# Designing a Minibinder Against GTP-Dependent Dephospho-CoA Kinase

The target is GTP-dependent dephospho-CoA kinase from Methanobacteriales; the sequence shown may be one domain of it.

Target sequence: MLILNQELRSEFKKPIGVLYSSLDEAEDFVKSKYPDELLISVGDITTQNLQKAGLIPHLGIIDNVVERKPAAYDVVYDNVTLNVKNPPGVITDELQETIQKAFQLVKSGFRVLILVDGEEDLAAIPCILMAPPGSLVLYGQPGEGLVVCEVDKVIDKVKQMKNKLEER

Starting binder design: NLTAEERRKLIIKFEKLIKEALKKKSKEEVRKAFKELFKEFIKEQGGISKEDAEFIYIAAKILFKNMISQ

Predicted starting complex, target first:
Amino acid sequence: MLILNQELRSEFKKPIGVLYSSLDEAEDFVKSKYPDELLISVGDITTQNLQKAGLIPHLGIIDNVVERKPAAYDVVYDNVTLNVKNPPGVITDELQETIQKAFQLVKSGFRVLILVDGEEDLAAIPCILMAPPGSLVLYGQPGEGLVVCEVDKVIDKVKQMKNKLEER
Amino acid sequence: NLTAEERRKLIIKFEKLIKEALKKKSKEEVRKAFKELFKEFIKEQGGISKEDAEFIYIAAKILFKNMISQ
Repeated sequence: MLILNQELRSEFKKPIGVLYSSLDEAEDFVKSKYPDELLISVGDITTQNLQKAGLIPHLGIIDNVVERKPAAYDVVYDNVTLNVKNPPGVITDELQETIQKAFQLVKSGFRVLILVDGEEDLAAIPCILMAPPGSLVLYGQPGEGLVVCEVDKVIDKVKQMKNKLEER
Repeated sequence: NLTAEERRKLIIKFEKLIKEALKKKSKEEVRKAFKELFKEFIKEQGGISKEDAEFIYIAAKILFKNMISQ
């Protein structure tokens, strides 16, 4: 289990990848990669906005606090849903294993939605570390816009971020 | 080798077989028979490489465990 100490939270809030003010501004870049490269989204709003734009993520990770999937997920993503618990401020072994399973299913042609009971925002880290080369990981930066991570360009930074986490 | 879509179609076909077995047998009985059911399924399809069969099995097992845990 990896733990984010409270003192590191402000550092970990800095955008990992390129910050765009909206999906509209990132759309041409994402379309230049999708669907040939994998598209991973973290966060409910990010995942919904991508779906509305016709950029259906291969893997979406959202929190389960809303107690139901949005109707858009049911229409497009109802192939596979995986459930996992992940308390705030941590990356559990179960979350990492579930993301690994999700990538195995994606490799076999499925689209996967992971419903996190707890907090999903740190999931971008294991997604970047596990995703195939060329993959895009997208997540929302509250009040600032959309962060777009090309895995190959950010992998070394994310390895350094992981090393700052306390392992228990 | 199979494309991702071709693997997905085979996995869905096998999942239907597992769902039919669950109508006749308990979750535990199907779990114990899962590997043998899979081997027979792959044999019946024919022309599936060992590599593709392994990918299909891994995905099918993940889906089965997810199905019976609900």

Every structure and every binding outcome described here was computed, not measured in a laboratory.

## 1. R8I + I11L

The starting design served as the first reference. This variant replaced arginine 8 with isoleucine and isoleucine 11 with leucine, both in the binder's helix 1. It ranked far lower, and the reference was kept. In the reference, binder R8 packed against target G109 and F110 and shared a backbone-backbone hydrogen bond with target S108, while binder I11 packed on target F110. The variant could not be placed reliably, so its new contacts are unknown. R8I removed a positive charge and I11L kept a greasy side chain, which may point to R8, but the pair does not separate the two effects.

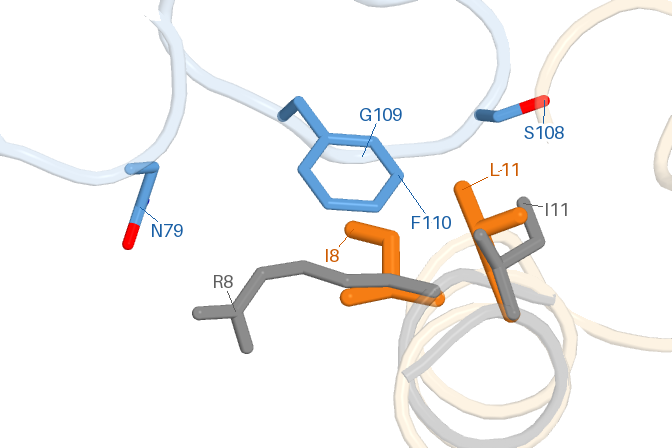
R8I and I11L laid onto the earlier design's pose, with the old side chains in gray, the new ones in orange, and target residues N79, S108, G109 and F110 in blue. In every panel, a dashed line is a polar contact in that particular model; the text follows the consensus of the predictions, so the two can differ.

## 2. A4R

This variant carried one mutation, A4R, near the start of helix 1. Its predicted affinity was essentially unchanged, and the reference stayed in place. The original alanine only grazed target K107, S108 and G109. The arginine touched the same residues just as lightly and reached toward target L38 and V106 as well. A likely reason for the flat result is that the longer, charged side chain found no firm partner.

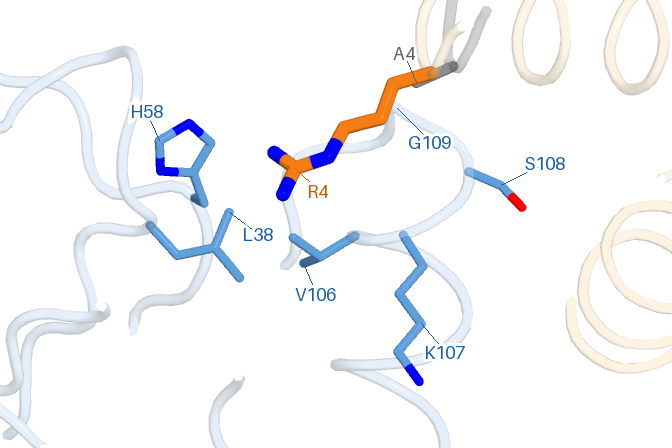
A4R, with target residues L38, H58, V106, K107, S108 and G109.

## 3. A59G

Here the single mutation was A59G, in helix 3 of the binder. It was computed to be strongly unfavorable, so the reference did not change. A59 made only slight contact with target L105 and S108, and the glycine variant gave no dependable placement. Those small contacts do not explain so large a drop. Glycine is more flexible than alanine and tends to weaken helices, so the damage may have come through the binder's own shape.

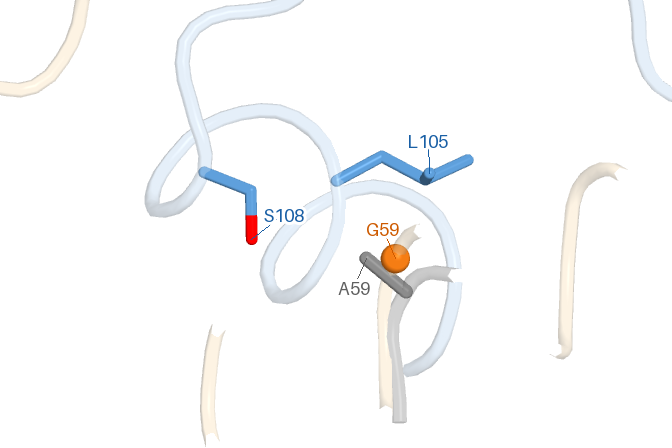
A59G, with target residues L105 and S108.

## 4. I62T

The mutation I62T also fell in helix 3. Predicted affinity decreased sharply, and the reference was retained. The isoleucine had packed on target K101 and L105, resting against the leucine and the carbon chain of the lysine. No trustworthy pose emerged for the threonine version. Threonine is smaller and more polar, so it probably filled this greasy contact less well.

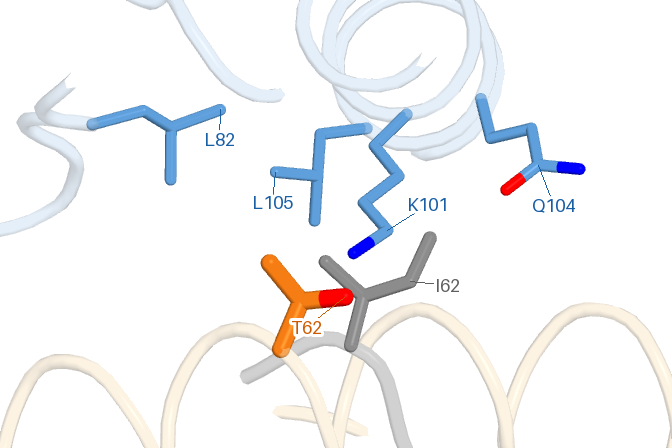
I62T, with target residues L82, K101, Q104 and L105.

## 5. R8W

This variant changed one residue, R8W, in helix 1. It ranked far below the reference, which remained the starting design. In that design R8 packed on target G109 and F110, next to the backbone-backbone hydrogen bond with target S108. With tryptophan the model settled on no reliable arrangement. Tryptophan is large and aromatic but carries no charge, and this spot seems to need more than a broad greasy surface beside F110.

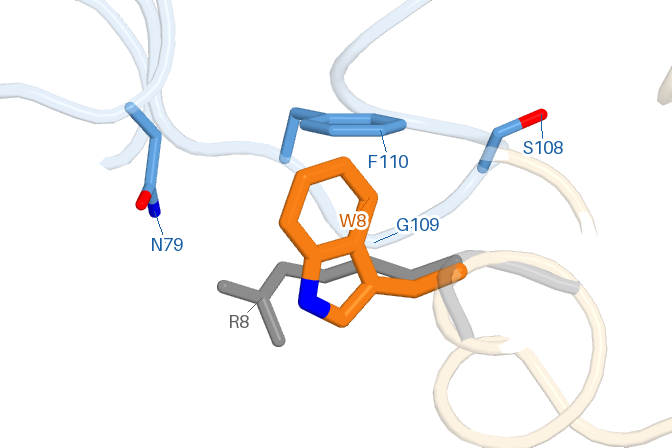
R8W laid onto the earlier design's pose, with target residues N79, S108, G109 and F110.

## 6. I11V + E28D

Two mutations were combined: I11V in helix 1 and E28D in helix 2. The variant ranked higher, and both mutations were carried forward in a new reference. V11 still packed on target F110, as I11 had, while residue 28 had no steady contact with the target before or after. Changes appeared elsewhere: binder R7 now packed on target S108, the R8 side chain hydrogen-bonded to the backbone of target G109, and the backbone of binder F55 hydrogen-bonded to target S108. Binder N66 lost its packing on target L82. Slightly smaller V11 may have let helix 1 settle differently, but neither mutation was tested alone, so the gain belongs to the pair.

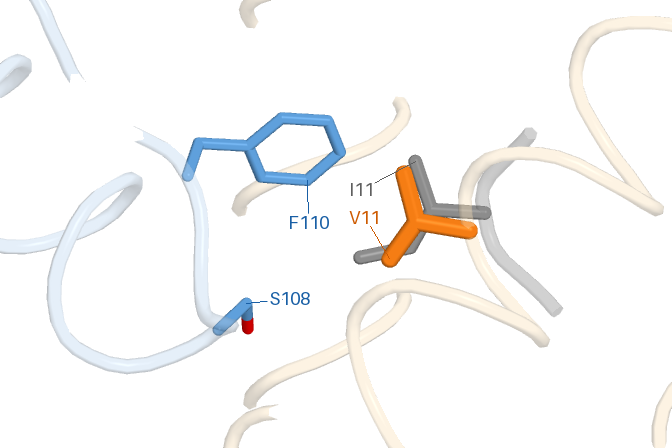
I11V, with target residues S108 and F110.

## 7. R8E

The mutation R8E reversed the charge at position 8 of the new reference. It was predicted to be severely harmful and was not kept. R8 had been hydrogen-bonded through its side chain to the backbone of target G109, in addition to packing on G109 and F110 and pairing backbone to backbone with S108. The glutamate version yielded no confident placement. Target D78 lies close by, so a negative side chain here would probably be repelled.

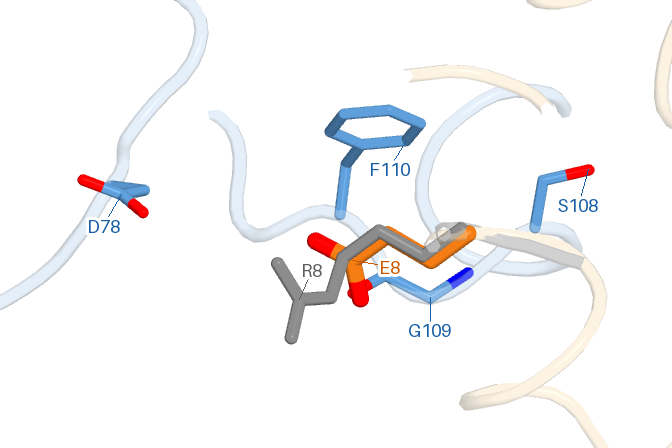
R8E laid onto the earlier design's pose, with target residues D78, S108, G109 and F110.

## 8. I56T + N66E

This variant joined I56T and N66E, both in helix 3. It ranked far lower, leaving the reference as it was. Residue 56 brushed target S108 both before and after. At position 66, the asparagine side chain had hydrogen-bonded to the backbone of target T81; the glutamate lost that bond and packed on target L82 instead. Trading a neutral polar partner for a charge against a greasy leucine may have been costly, though I56T could also have contributed.

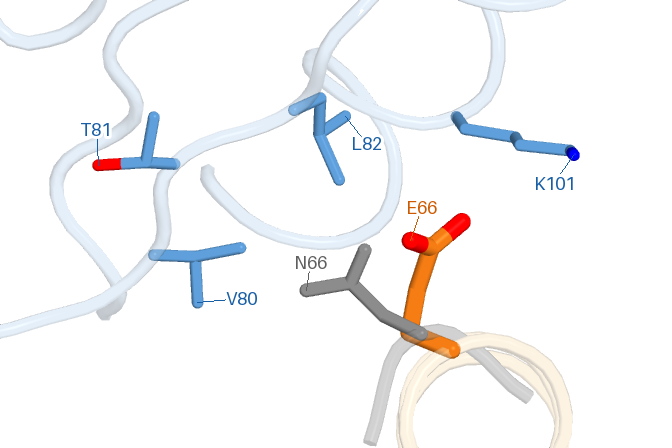
N66E, with target residues V80, T81, L82 and K101.

## 9. I62D

A single mutation, I62D, returned to the helix 3 position that packs on target K101 and L105. Predicted affinity fell by a large margin, and the reference held. The aspartate variant had no reliable pose. A negative charge might have been expected to suit K101, but it would also sit against L105, and the loss of greasy surface probably mattered more. The result agrees with I62T.

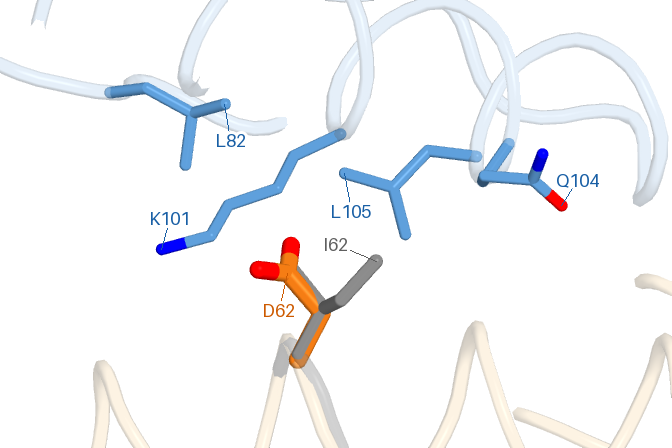
I62D laid onto the earlier design's pose, with target residues L82, K101, Q104 and L105.

## 10. R8V + A59T

The mutations R8V, in helix 1, and A59T, in helix 3, were made together. The combination was computed to be highly unfavorable and was dropped. R8 supplied the packing on target G109 and F110 and the side-chain hydrogen bond to G109's backbone; A59 lightly touched target L105 and S108. Neither new residue could be placed with confidence. Valine lacks arginine's charge and reach, a plausible cause, but the effect of A59T cannot be told apart from it.

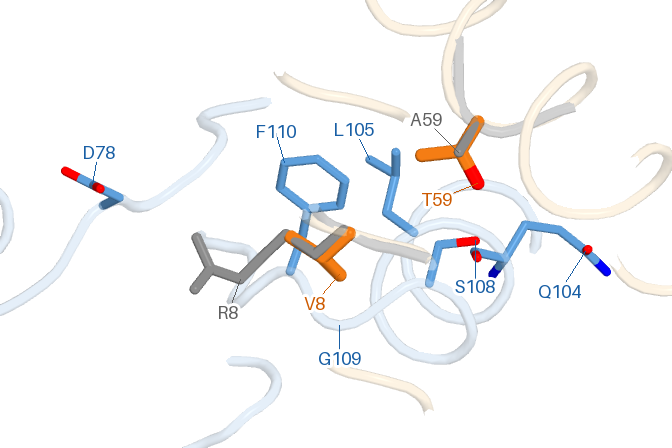
R8V and A59T laid onto the earlier design's pose, with target residues D78, Q104, L105, S108, G109 and F110.

## 11. S26T

This variant carried S26T, in a loop of the binder. It was predicted to be harmless, with no meaningful change in rank, and the reference was left alone. Neither serine nor threonine made steady contact with the target. The two side chains are also alike in polarity and close in size, which fits the neutral result.

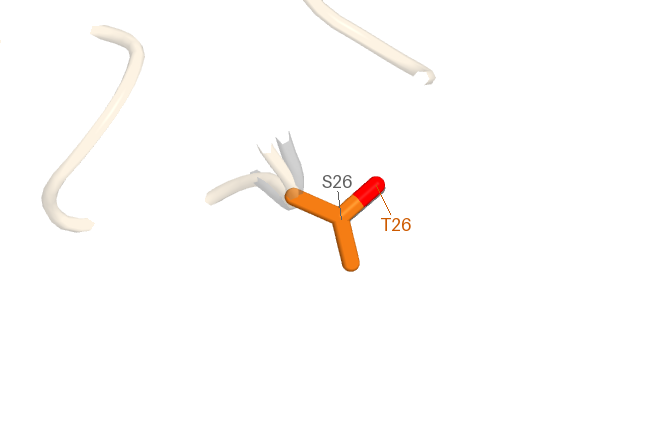
S26T, with the old binder laid onto the new pose; no target residue is close enough to be drawn.

## 12. R8Y + I12V

Two helix 1 mutations, R8Y and I12V, were combined. The variant ranked far below the reference and was set aside. Binder I12 had packed on target F110, alongside R8's contacts with S108, G109 and F110. No dependable pose was found for the new pair. Tyrosine is polar at its tip but has no positive charge, which may be what position 8 lacked; whether I12V did harm remains open.

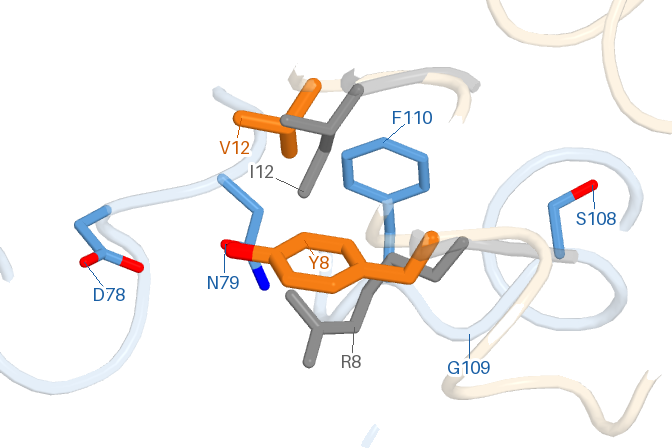
R8Y and I12V, with target residues D78, N79, S108, G109 and F110.

## 13. R7K + N66D

This variant paired R7K, in helix 1, with N66D, in helix 3. Predicted affinity dropped heavily, so the reference was unchanged. The R7 side chain had hydrogen-bonded to the backbone of target K107 and packed on target S108, while N66 had hydrogen-bonded to the backbone of T81. The model offered no reliable placement for either replacement. R7K preserved the positive charge, whereas N66D introduced a negative one, but the data do not show which mutation was responsible.

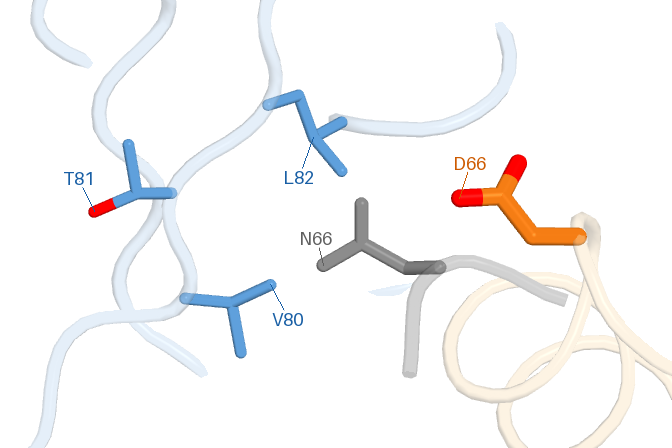
N66D laid onto the earlier design's pose, with target residues V80, T81 and L82.

## 14. R8K

The mutation R8K kept a positive charge at position 8. The variant still ranked lower, though not drastically so, and the reference was kept. Lysine retained the packing on target G109 and F110 and the backbone-backbone hydrogen bond with S108. It formed a salt bridge with target D78 but lost the side-chain hydrogen bond to G109's backbone. Lysine has fewer hydrogen-bonding groups than arginine, which may be why charge alone did not make up the difference.

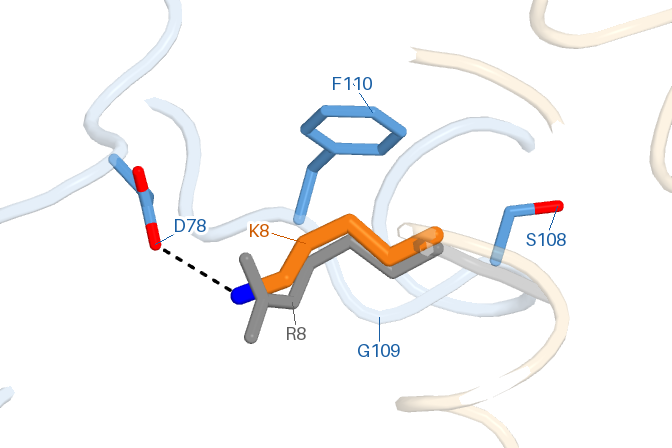
R8K, with target residues D78, S108, G109 and F110.

## 15. A4D + A59F

Here A4D, in helix 1, was joined to A59F, in helix 3. The pair was predicted to be very harmful, and the reference stood. Both alanines had made only faint contacts: A4 with target K107, S108 and G109, and A59 with target L105 and S108. Neither replacement was placed convincingly. Phenylalanine is much bulkier than alanine and may not have fitted between helix 3 and the target, but A4D was not ruled out as a cause.

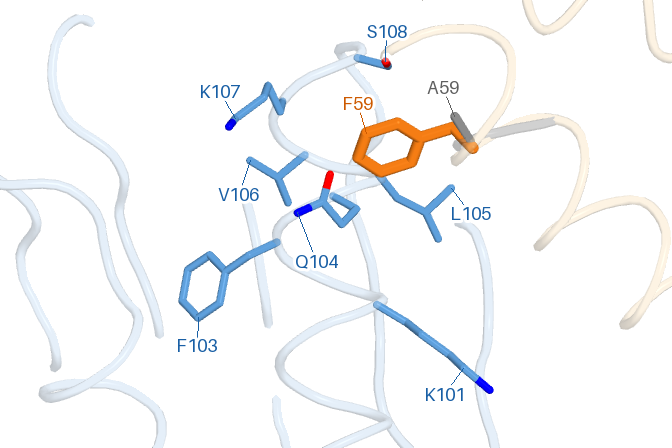
A59F laid onto the earlier design's pose, with target residues K101, F103, Q104, L105, V106, K107 and S108.

## 16. R7L

A single mutation, R7L, changed the helix 1 residue beside R8. It was computed to be unfavorable, and the reference was retained. Leucine still packed on target S108, but the side-chain hydrogen bond to the backbone of target K107 was gone. Leucine cannot form such a bond, so its loss is the likeliest explanation.

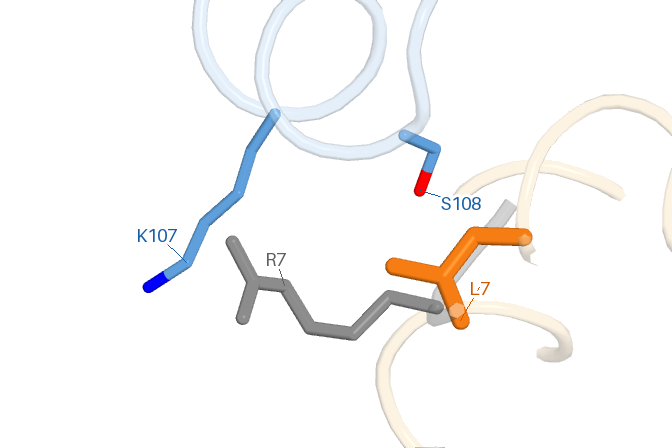
R7L, with target residues K107 and S108.

## 17. A53Q

This variant carried A53Q, in helix 3. Its predicted affinity increased, and the mutation was carried forward in a new reference. Residue 53 had no steady contact with the target, either as alanine or as glutamine. Elsewhere, binder N66 regained its packing on target L82, while R8 lost its side-chain hydrogen bond to G109's backbone. These mixed changes do not clearly explain the gain.

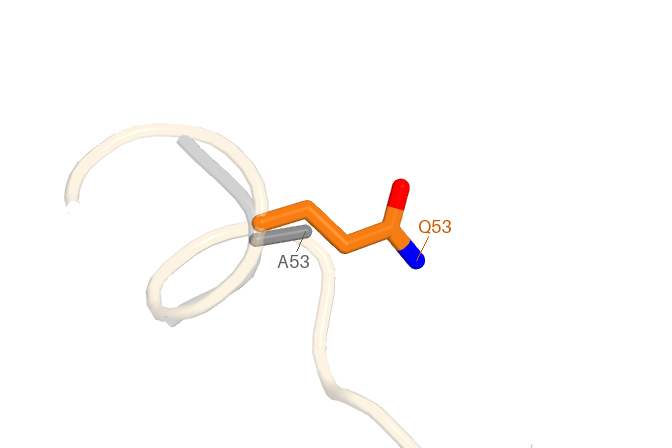
A53Q; no target residue is close enough to be drawn.

## 18. F55L

The mutation F55L was made in helix 3. The variant ranked higher than the reference and replaced it. Phenylalanine had packed on target K107, and that packing was absent with leucine. The hydrogen bond from residue 55's backbone to target S108 remained. The aromatic ring was evidently not essential in the model, though the contacts at this position do not show why leucine did better.

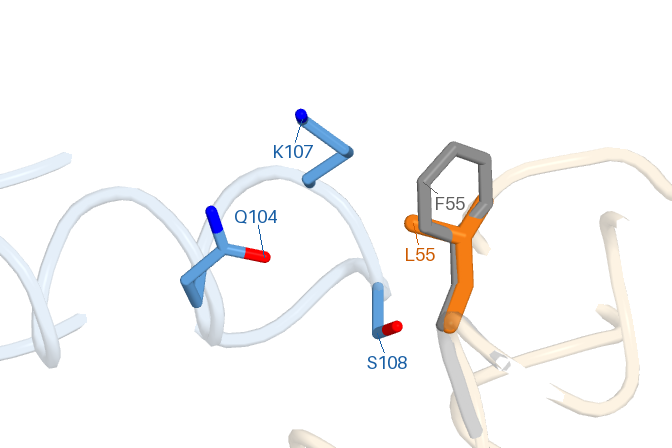
F55L, with target residues Q104, K107 and S108.

## The best design

The F55L variant finished as the overall best, predicted to bind far better than the starting design. It combines I11V, E28D, A53Q and F55L. In its modelled complex, binder R8 forms a salt bridge with target D78 and also hydrogen-bonds to the backbone of G109.

Final binder design: NLTAEERRKLVIKFEKLIKEALKKKSKDEVRKAFKELFKEFIKEQGGISKEDQELIYIAAKILFKNMISQ

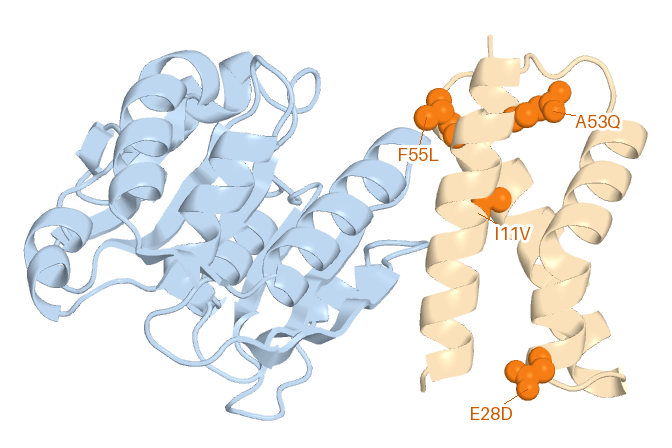
The whole final complex, with the target in pale blue, the binder in pale orange, and the side chains that differ from the start as orange spheres.

## What this target wants from a binder

The predictions favor arginine at binder position 8, facing target D78, S108, G109 and F110. Every replacement there came with a lower rank; lysine, which kept the charge, lost less than the others. Arginine is also favored at position 7, where its side chain can hydrogen-bond to the backbone of target K107. Leucine was worse there, and lysine was tried only alongside N66D.

Position 62 calls for a greasy side chain against target K101 and L105, since both threonine and aspartate were strongly disfavored. I58 and L63 were never varied, but their packing on Q104 and on V80, L105 and F110 suggests keeping them. Near F110, valine at position 11 was accepted as part of a favorable pair, while I12 is best left alone for lack of a clean test.

Position 59 favors alanine: glycine alone was very harmful, and threonine and phenylalanine appeared only in poor combinations. At position 66, a neutral asparagine suits the backbone of T81. Both acidic replacements accompanied large losses, though always with a second mutation. Position 55 favored leucine over phenylalanine.

Above all, the predictions advise against a negative or uncharged side chain at position 8 and a polar or charged one at position 62. Positions away from the target still deserve testing, as A53Q showed, even when the contacts cannot say why they help.